Mutating a nanobody against YbeY

The target is endoribonuclease YbeY from Proteocatella.

Target sequence: MIELNYDLGEYAEDISDEIIEKIRHIISEALEIHGLSGSYEVSLSFVDDEEIREINCQYRKKDTKTDVLSFPMFTREEIDTMTNSQAQALSAAPELLGDIIISVPTAKTQAIDYNHSFTREVCFLACHSILHLLGYDHENSEETAVMQDMERQILGKAGITREHDHEGN

Starting nanobody, numbered sequentially along the chain: QVQLAESGGGLVQPGGSLRLSCSASGGGGPFTYAGWYRQAPGKQRELVASIQGIVRDRTNYADSVKGRFTISRDNVEKRVYLEMNNLKPEDTAVYYCNARTVDGKYWGQGTQVTVSS

Co-folded model of the target and the binder:
């Protein structure tokens, strides 16, 4: 079971109920693929470029905007332990996996640059971010390939396909 | 290296109040998570209250302390607080601060809270 706590900020007209339900589905698929059957929570925030730059500077010491930030609560090893533990299945309260923060202006720009819908871009960023909350990283080519394959699988199961996956641009 | 120090513990009568403080030294960024845990003699360490969130604060409380305890934080000063009101003898424990930054997870040494007449 997933509890998605989200804050649209000033973007209620940009982030529809449909987009939120697609993100919830993406997170649910990510958890299912990883065998996480307990009760979980994800915090999701939609912000502008200035606010995400400030967060990036404050927490990561990088004074630049970015499309998304992820703040996991658990390491990959801890996530693996949770899949093997009956105590997680018995929890009365949802376990917080972490925070996902998305810049809406940058997502809009990236949707145009990548030639796909705003909905598709936001869903991709959410999928990318949930994998980081589950302990994935992309520090080398092998990790990048694993993460990209997992993203493709999850987005496919959620019915969100990239129209340009196989086109030359 | 980040070190956490708790303060504000002590002896208090039932119905009284205490305010615990946890401060970080030795560098590190702001807390992404902070929590107060407690351990009474012969019992397991349990979560009392937690505060987290990057854009907005999100708090959680153990059922036994809801309405009596309030957690808060000051990420500029790298401090976490636990305001404890209407204290009961069953609140007697060593209280530990737990905090996380992007660099790691940290525990304090603990501070004793004793609620007794």
């Amino acid at each position: 079971m997933i509890e998605l706590n989200y804050d649209l900020g000033e973007y209620a007209e940009d982030i529809s109920d449909e987009i939120i339900e697609k993100i919830r589905h993406i997170i649910s698929e990510a958890l299912e693929i990883h065998g996480l059957s307990g009760s979980y929570e994800v915090s999701l925030s939609f912000v502008d470029d200035e606010e995400i730059r400030e967060i990036n500077c404050q927490y990561r010491k990088k004074d630049t905007k970015t499309d998304v930030l992820s703040f996991p609560m658990f390491t990959r090893e801890e996530i693996d332990t949770m899949t093997n533990s009956q105590a997680q299945a018995l929890s009365a309260a949802p376990e917080l996996l972490g925070d996902i923060i998305i810049s809406v202006p940058t997502a809009k720009t990236q949707a145009i640059d990548y030639n796909h819908s705003f909905t598709r871009e936001v869903c991709f960023l959410a999928c990318h971010s949930i994998l980081h909350l589950l302990g994935y990283d992309h520090e080398n080519s092998e990790e990048t390939a694993v993460m990209q394959d997992m993203e493709r699988q999850i987005l496919g199961k959620a019915g969100i396909t990239r129209e340009h996956d196989h086109e030359g641009n | 290296q980040v070190q956490l120090a708790e303060s504000g513990g002590g002896l208090v009568q039932p119905g009284g109040s205490l305010r615990l403080s946890c401060s970080a030294s030795g560098g590190g960024g702001p807390f992404t998570y902070a929590g107060w845990y407690r351990q009474a003699p012969g019992k397991q360490r349990e979560l009392v209250a937690s505060i987290q969130g990057i854009v907005r604060d999100r708090t959680n409380y153990a059922d036994s302390v809801k309405g009596r305890f309030t957690i808060s934080r000051d990420n500029v000063e790298k401090r976490v607080y636990l305001e404890m009101n209407n204290l009961k003898p069953e609140d007697t424990a060593v209280y530990y601060c737990n905090a996380r930054t992007v660099d790691g997870k940290y525990w304090g040494q603990g501070t004793q809270v004793t609620v007794s007449s």

The structures and binding effects below are all computed, and it would take experiments to confirm them.

1. V55L. In the starting nanobody, which is our first reference, V55 of CDR2 rests on the target's S45 and I101. With leucine there, predicted affinity is essentially unchanged, and the reference stays. The longer side chain keeps I101 and trades S45 for target I55, apparently swapping one contact for a comparable one. Elsewhere, binder R58 gains a salt bridge to target D99, while binder N75 loses its hydrogen bond to target Y59.

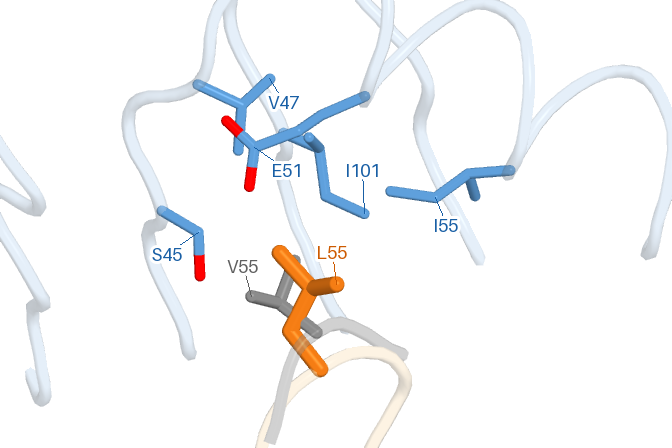
V55L beside target S45, V47, I55 and I101, with the old side chain in gray, the new one in orange and the target's residues in blue. Only one of the repeated predictions is pictured each time, with dashes for its possible hydrogen bonds; the description keeps to bonds found in a majority of the models.

2. I54L. The neighboring binder residue, I54, sits against target I55, Y59, F71, D99 and I101, and its backbone hydrogen bonds to D99. The mutant comes out level in the prediction, so isoleucine stays. Leucine touches the same residues without the backbone bond, which suggests that covering this mostly hydrophobic patch matters more than that bond or the exact branching.

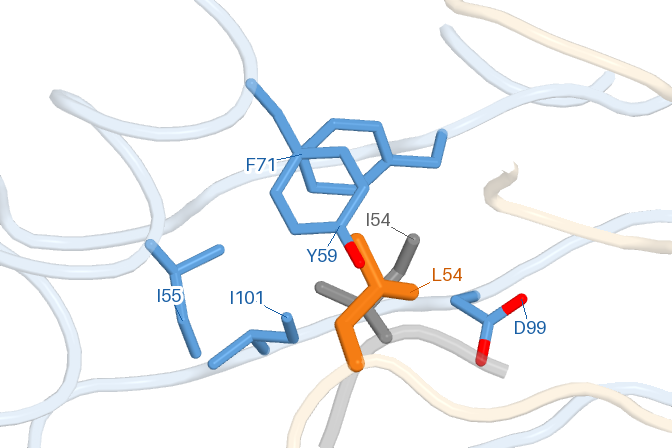
I54L with target I55, Y59, F71, D99 and I101.

3. I54R. Arginine now replaces the isoleucine lying on that patch, next to the target's acidic D99. Predicted binding is far weaker, and the mutation is dropped. The model cannot place this mutant with confidence, so there are no contacts to interpret. Plausibly, burying a charge among hydrophobic side chains costs more than pairing with D99 could repay.

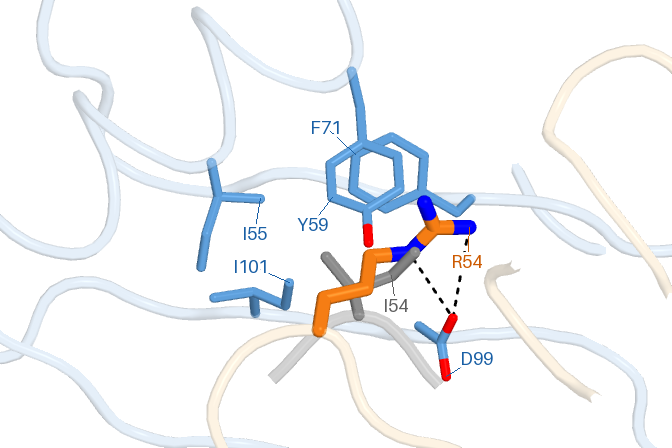
I54R with target I55, Y59, F71, D99 and I101.

4. T32R/K105R. Binder T32 in CDR1 touches target Y59, and K105 in CDR3 forms a salt bridge with target E78. The pair comes out behind in the prediction and is discarded. R32 keeps Y59, reaches F71 and hydrogen bonds to the backbone of P72 on the target, while R105 preserves the bridge. These contacts don't explain the decline, and neither mutation can be singled out.

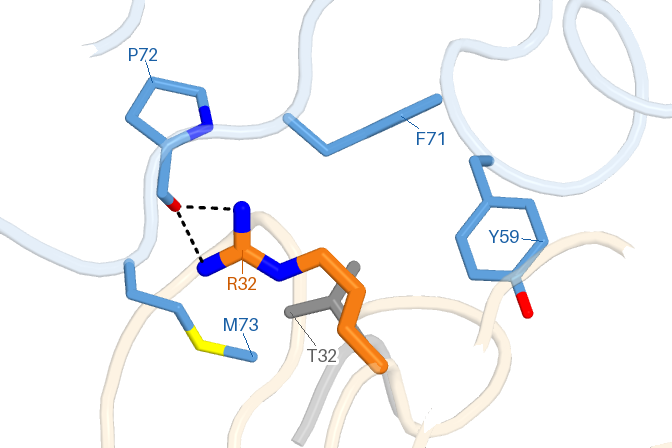
T32R near target Y59, F71, P72 and M73.

5. Y33F/V102I. Binder Y33 in CDR1 lies on target M73, and V102 in CDR3 on target F71. There is no real change in predicted affinity, and neither mutation is kept. Both new residues retain their partners, and binder V55 picks up target V47. Removing a hydroxyl and adding a carbon seem to leave these nonpolar contacts much as they were.

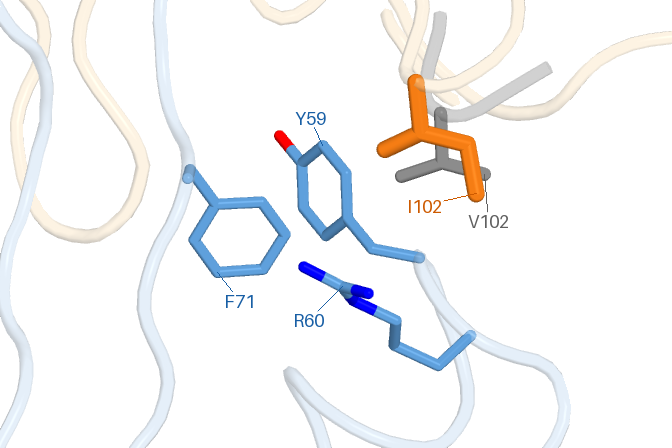
V102I near target Y59, R60 and F71.

6. R58I. Binder R58, in CDR2, is salt-bridged to target E41. Predicted binding is about as strong with isoleucine, so the reference holds. I58 only grazes target E41 and S43, while binder R56 finds hydrogen bonds to target N5 and S45. Either the bridge is worth little, as exposed ion pairs often are, or R56 makes up for it.

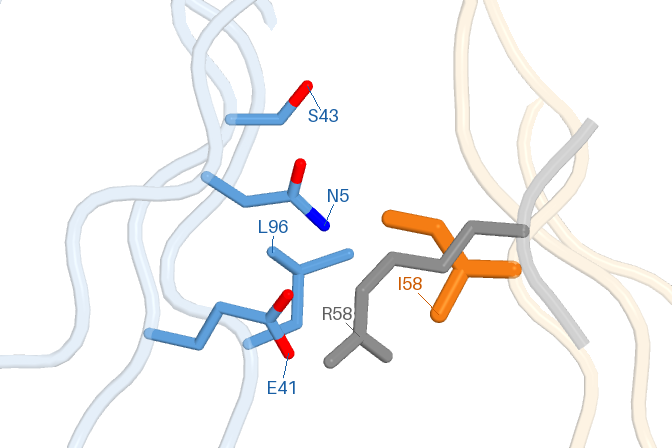
R58I with target N5, E41, S43 and L96.

7. Q52M/R56H. In CDR2, Q52 leans on target L96, and R56 both touches and forms a salt bridge with target D7. The prediction has this mutant even with the reference, which stays. M52 still meets L96, and H56 contacts D7 through a hydrogen bond. A neutral polar partner may be enough for D7, though the effects of the mutations could also cancel.

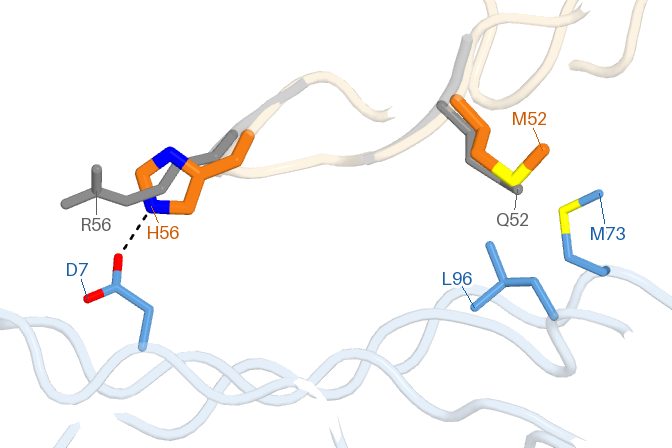
R56H and Q52M with target D7, M73 and L96.

8. P30L. This CDR1 proline sits against Q58 and Y59 on a helix of the target. Predicted affinity holds steady, and proline is retained. Leucine covers the same residues, so the rigid proline ring does not appear essential for presenting the loop to this helix.

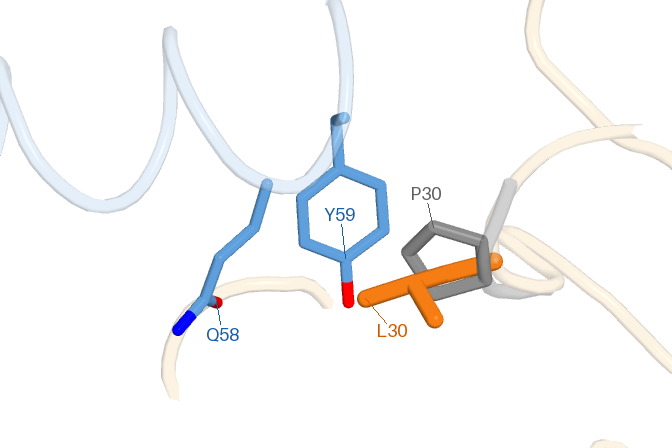
P30L beside target Q58 and Y59.

9. G53N/I54H. Binder G53 makes only glancing contact with target Y59 and D99, while I54 covers the hydrophobic patch. Here predicted affinity decreases, and both mutations are dropped. N53 hydrogen bonds to target Y59, but H54 keeps only D99 and I101, giving up I55, Y59, F71 and the backbone bond. The bridge from binder R58 to target E41 also goes. A polar ring leaving the patch uncovered is a likely cause, though losing the glycine may contribute.

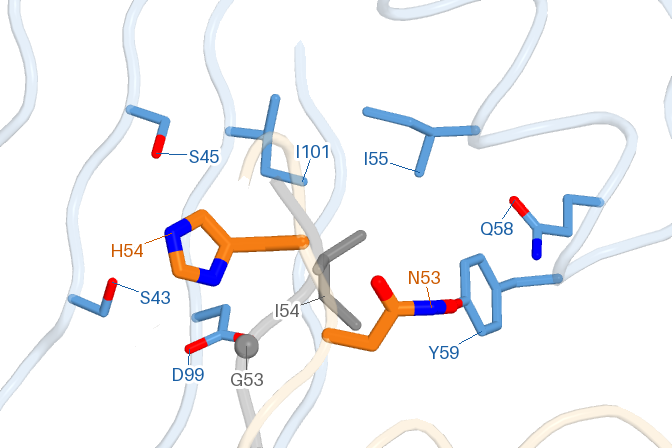
I54H and G53N among target S43, S45, I55, Q58, Y59, D99 and I101.

10. V102L. The binder's valine at 102 touches target F71. Leucine comes out neither ahead nor behind in the prediction and is not adopted. It does reach farther, adding target Y59 and R60 to F71. Together with the isoleucine in mutant 5, this suggests that the site accepts various aliphatic residues without rewarding extra reach.

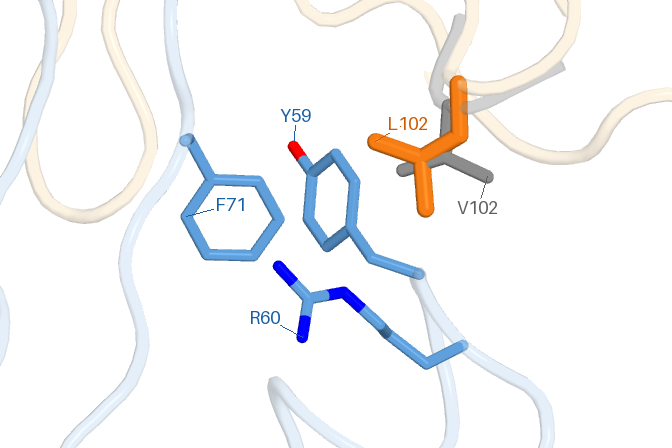
V102L with target Y59, R60 and F71.

11. R100M. Binder R100 in CDR3 lies along target M73 and hydrogen bonds to its backbone. Predicted binding is stronger, making this mutant the new reference. M100 keeps the contact with M73 and has no such hydrogen bond. The useful part of arginine may be its hydrocarbon stem, with the bulky guanidinium tip costing more in fit or desolvation than its bond returns.

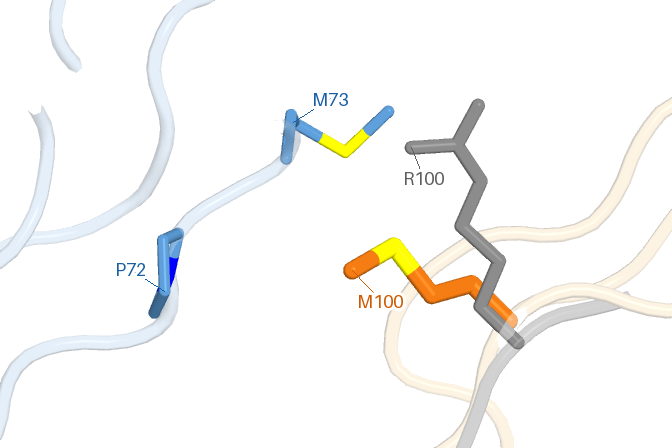
R100M beside target P72 and M73.

12. G53S/V55I. In the current reference, binder G53 just brushes target D99, and V55 contacts target S45 and I101. The mutant falls behind in the prediction and is set aside. S53 still hardly meets D99, while the new isoleucine adds target V47 and I55, so the contacts offer no explanation. Glycine may allow a CDR2 backbone shape that other residues strain to adopt, which would also fit mutant 9, but neither mutant isolates position 53.

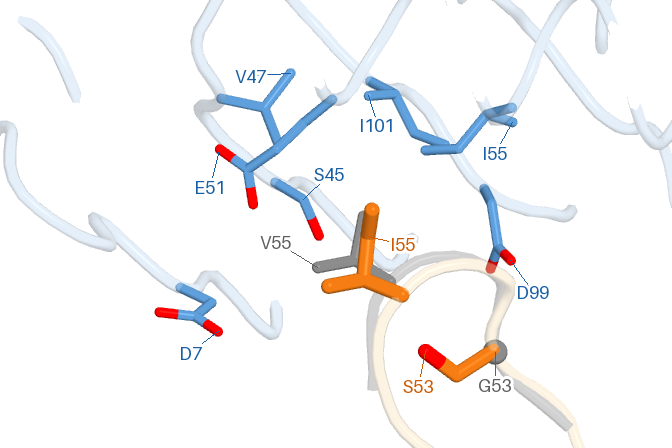
V55I and G53S among target D7, S45, V47, I55, D99 and I101.

13. R58E. This reverses the charge of the binder arginine that pairs with target E41. Predicted affinity hardly moves, and arginine stays. E58 puts a negative charge close to E41 with no evident penalty. Taken with R58I, that points to a site, perhaps well solvated, where charge counts for little in this reference.

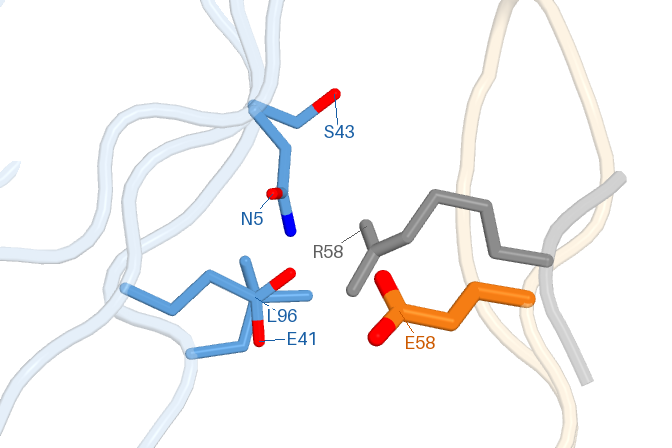
R58E with target N5, E41, S43 and L96.

14. I54M/M100K. Binder I54 covers target I55, Y59, F71, D99 and I101 with a backbone bond to D99, and M100 rests on target M73. Predicted affinity increases, and both mutations enter the reference. M54 covers the same patch without the backbone bond. K100 keeps M73 and hydrogen bonds to the backbone of target P72, while binder Y33 gains target L96. Flexible methionine may fit the patch better, and lysine offers a hydrocarbon stem with a smaller tip than arginine's, but the credit cannot be divided.

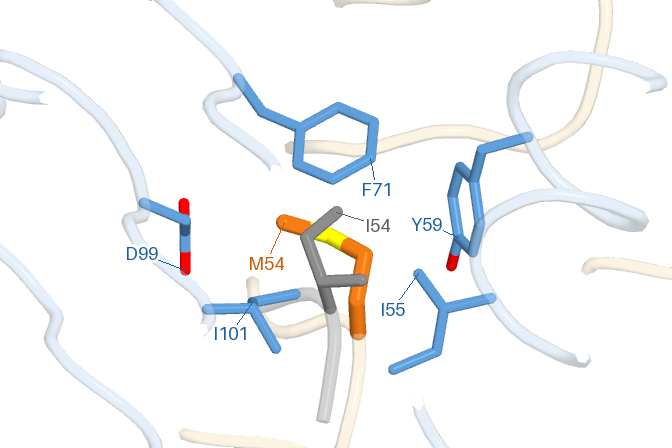
I54M with target I55, Y59, F71, D99 and I101.

15. Y33R. The binder's Y33 now touches both M73 and L96 on the target. The prediction shows a tie, so tyrosine remains. R33 holds on to M73 but loses L96, and binder F31 gains a backbone hydrogen bond to target Y59. Arginine's stem can probably stand in for the ring against M73, and the new bond may offset the lost contact.

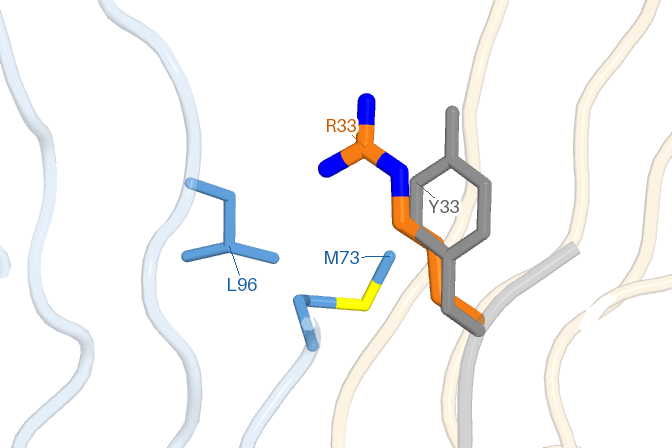
Y33R beside target M73 and L96.

16. Q52F. Binder Q52 lies against target L96. Phenylalanine comes out ahead in the prediction and joins the reference. F52 touches target S43 as well as L96, and binder R58 exchanges its bridge to E41 for hydrogen bonds with target N5 and S43. Methionine, tried alongside R56H, reached only L96 with no predicted gain, so the broad ring may matter more than hydrophobicity alone. The rearranged R58 could also contribute.

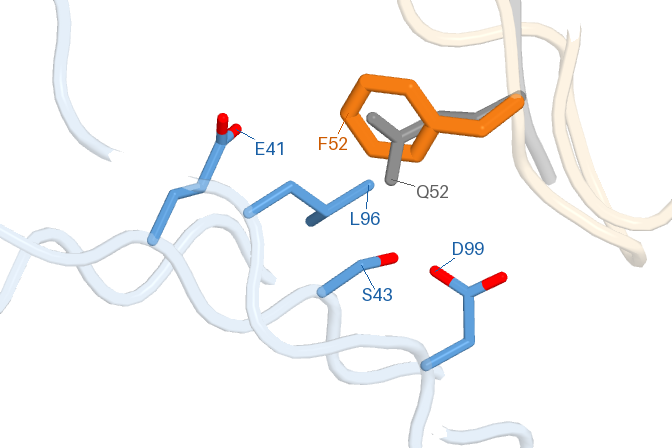
Q52F with target E41, S43, L96 and D99.

17. P30R. Arginine replaces the binder proline that rests on target Q58 and Y59. Predicted binding is neither stronger nor weaker, and the reference is unchanged. R30 keeps both contacts and adds a hydrogen bond to Q58, which may merely replace one with water. As with leucine, this position seems indifferent to side chain chemistry.

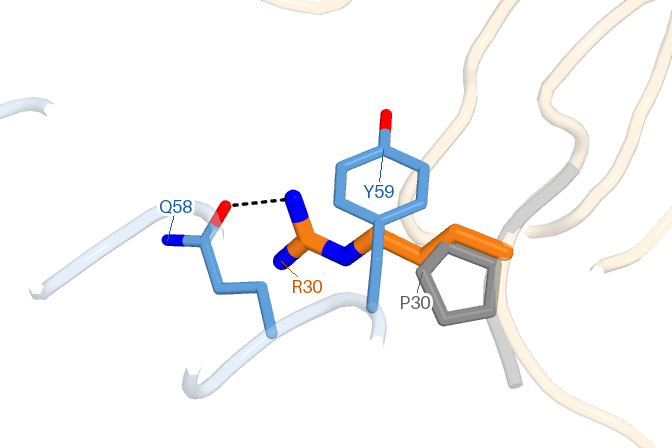
P30R beside target Q58 and Y59.

18. T32Y. The small binder residue T32 touches target Y59. With tyrosine, predicted binding is weaker, so threonine stays. Y32 extends to target F71 and P72 and bonds to the P72 backbone, while binder K100 loses its own bond there. CDR2 gains contacts around target D99, but binder R58 and N60 lose hydrogen bonds to target L44 and E41. R32 reached the same backbone in mutant 4, so a large residue here may crowd the interface and disturb its neighbors.

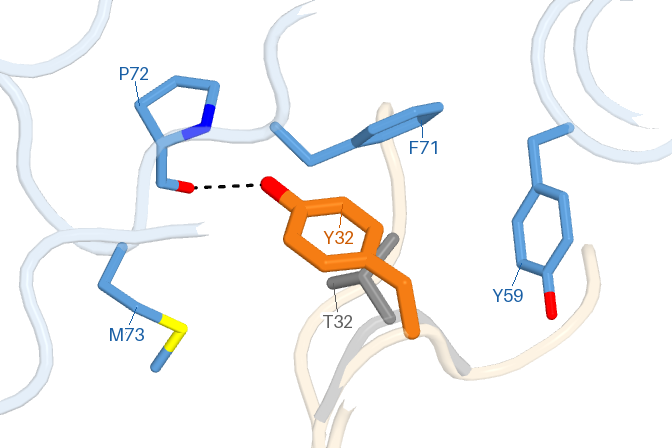
T32Y near target Y59, F71, P72 and M73.

The best design overall is mutant 16, which carries Q52F/I54M/R100K relative to the start. Its predicted binding is far stronger than that of the starting nanobody, and its interface is modelled with confidence.

Final sequence: QVQLAESGGGLVQPGGSLRLSCSASGGGGPFTYAGWYRQAPGKQRELVASIFGMVRDRTNYADSVKGRFTISRDNVEKRVYLEMNNLKPEDTAVYYCNAKTVDGKYWGQGTQVTVSS

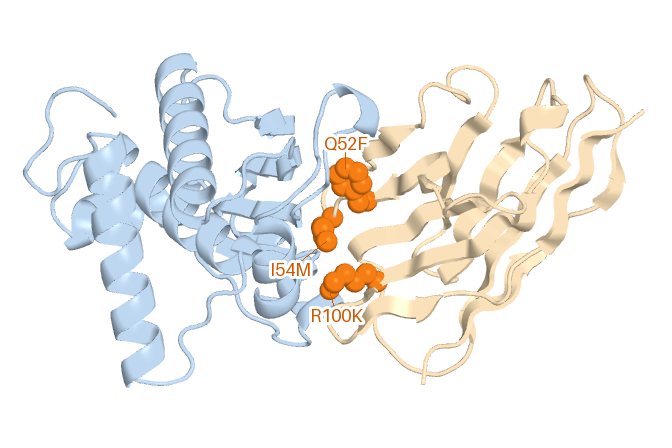
The final complex, with the target in pale blue, the binder in pale orange and the side chains that differ from the start as orange spheres.

For this target, the predictions favor a nonpolar, non-aromatic residue at binder position 54, covering target I55, Y59, F71 and I101 beside D99. Isoleucine and leucine perform alike, and methionine appears in the best design. They also favor phenylalanine at 52, spanning target S43 and L96, and a slender chain at 100 along target M73, either methionine or, together with M54, lysine.

Around that core, the predictions tolerate several aliphatic residues at binder 102 against target F71, valine or leucine at 55, and quite varied side chains at 30, 33 and 58. The design retains salt bridges from binder R56 to target D7 and from K105 to target E78, though neither is shown to be essential.

The predictions argue most clearly against arginine at binder 54, and less directly against histidine there. They also favor keeping 32 small and, more tentatively, leaving glycine at 53. Adding contacts or hydrogen bonds is no guarantee of a predicted gain, so the fit at 52, 54 and 100 deserves attention first.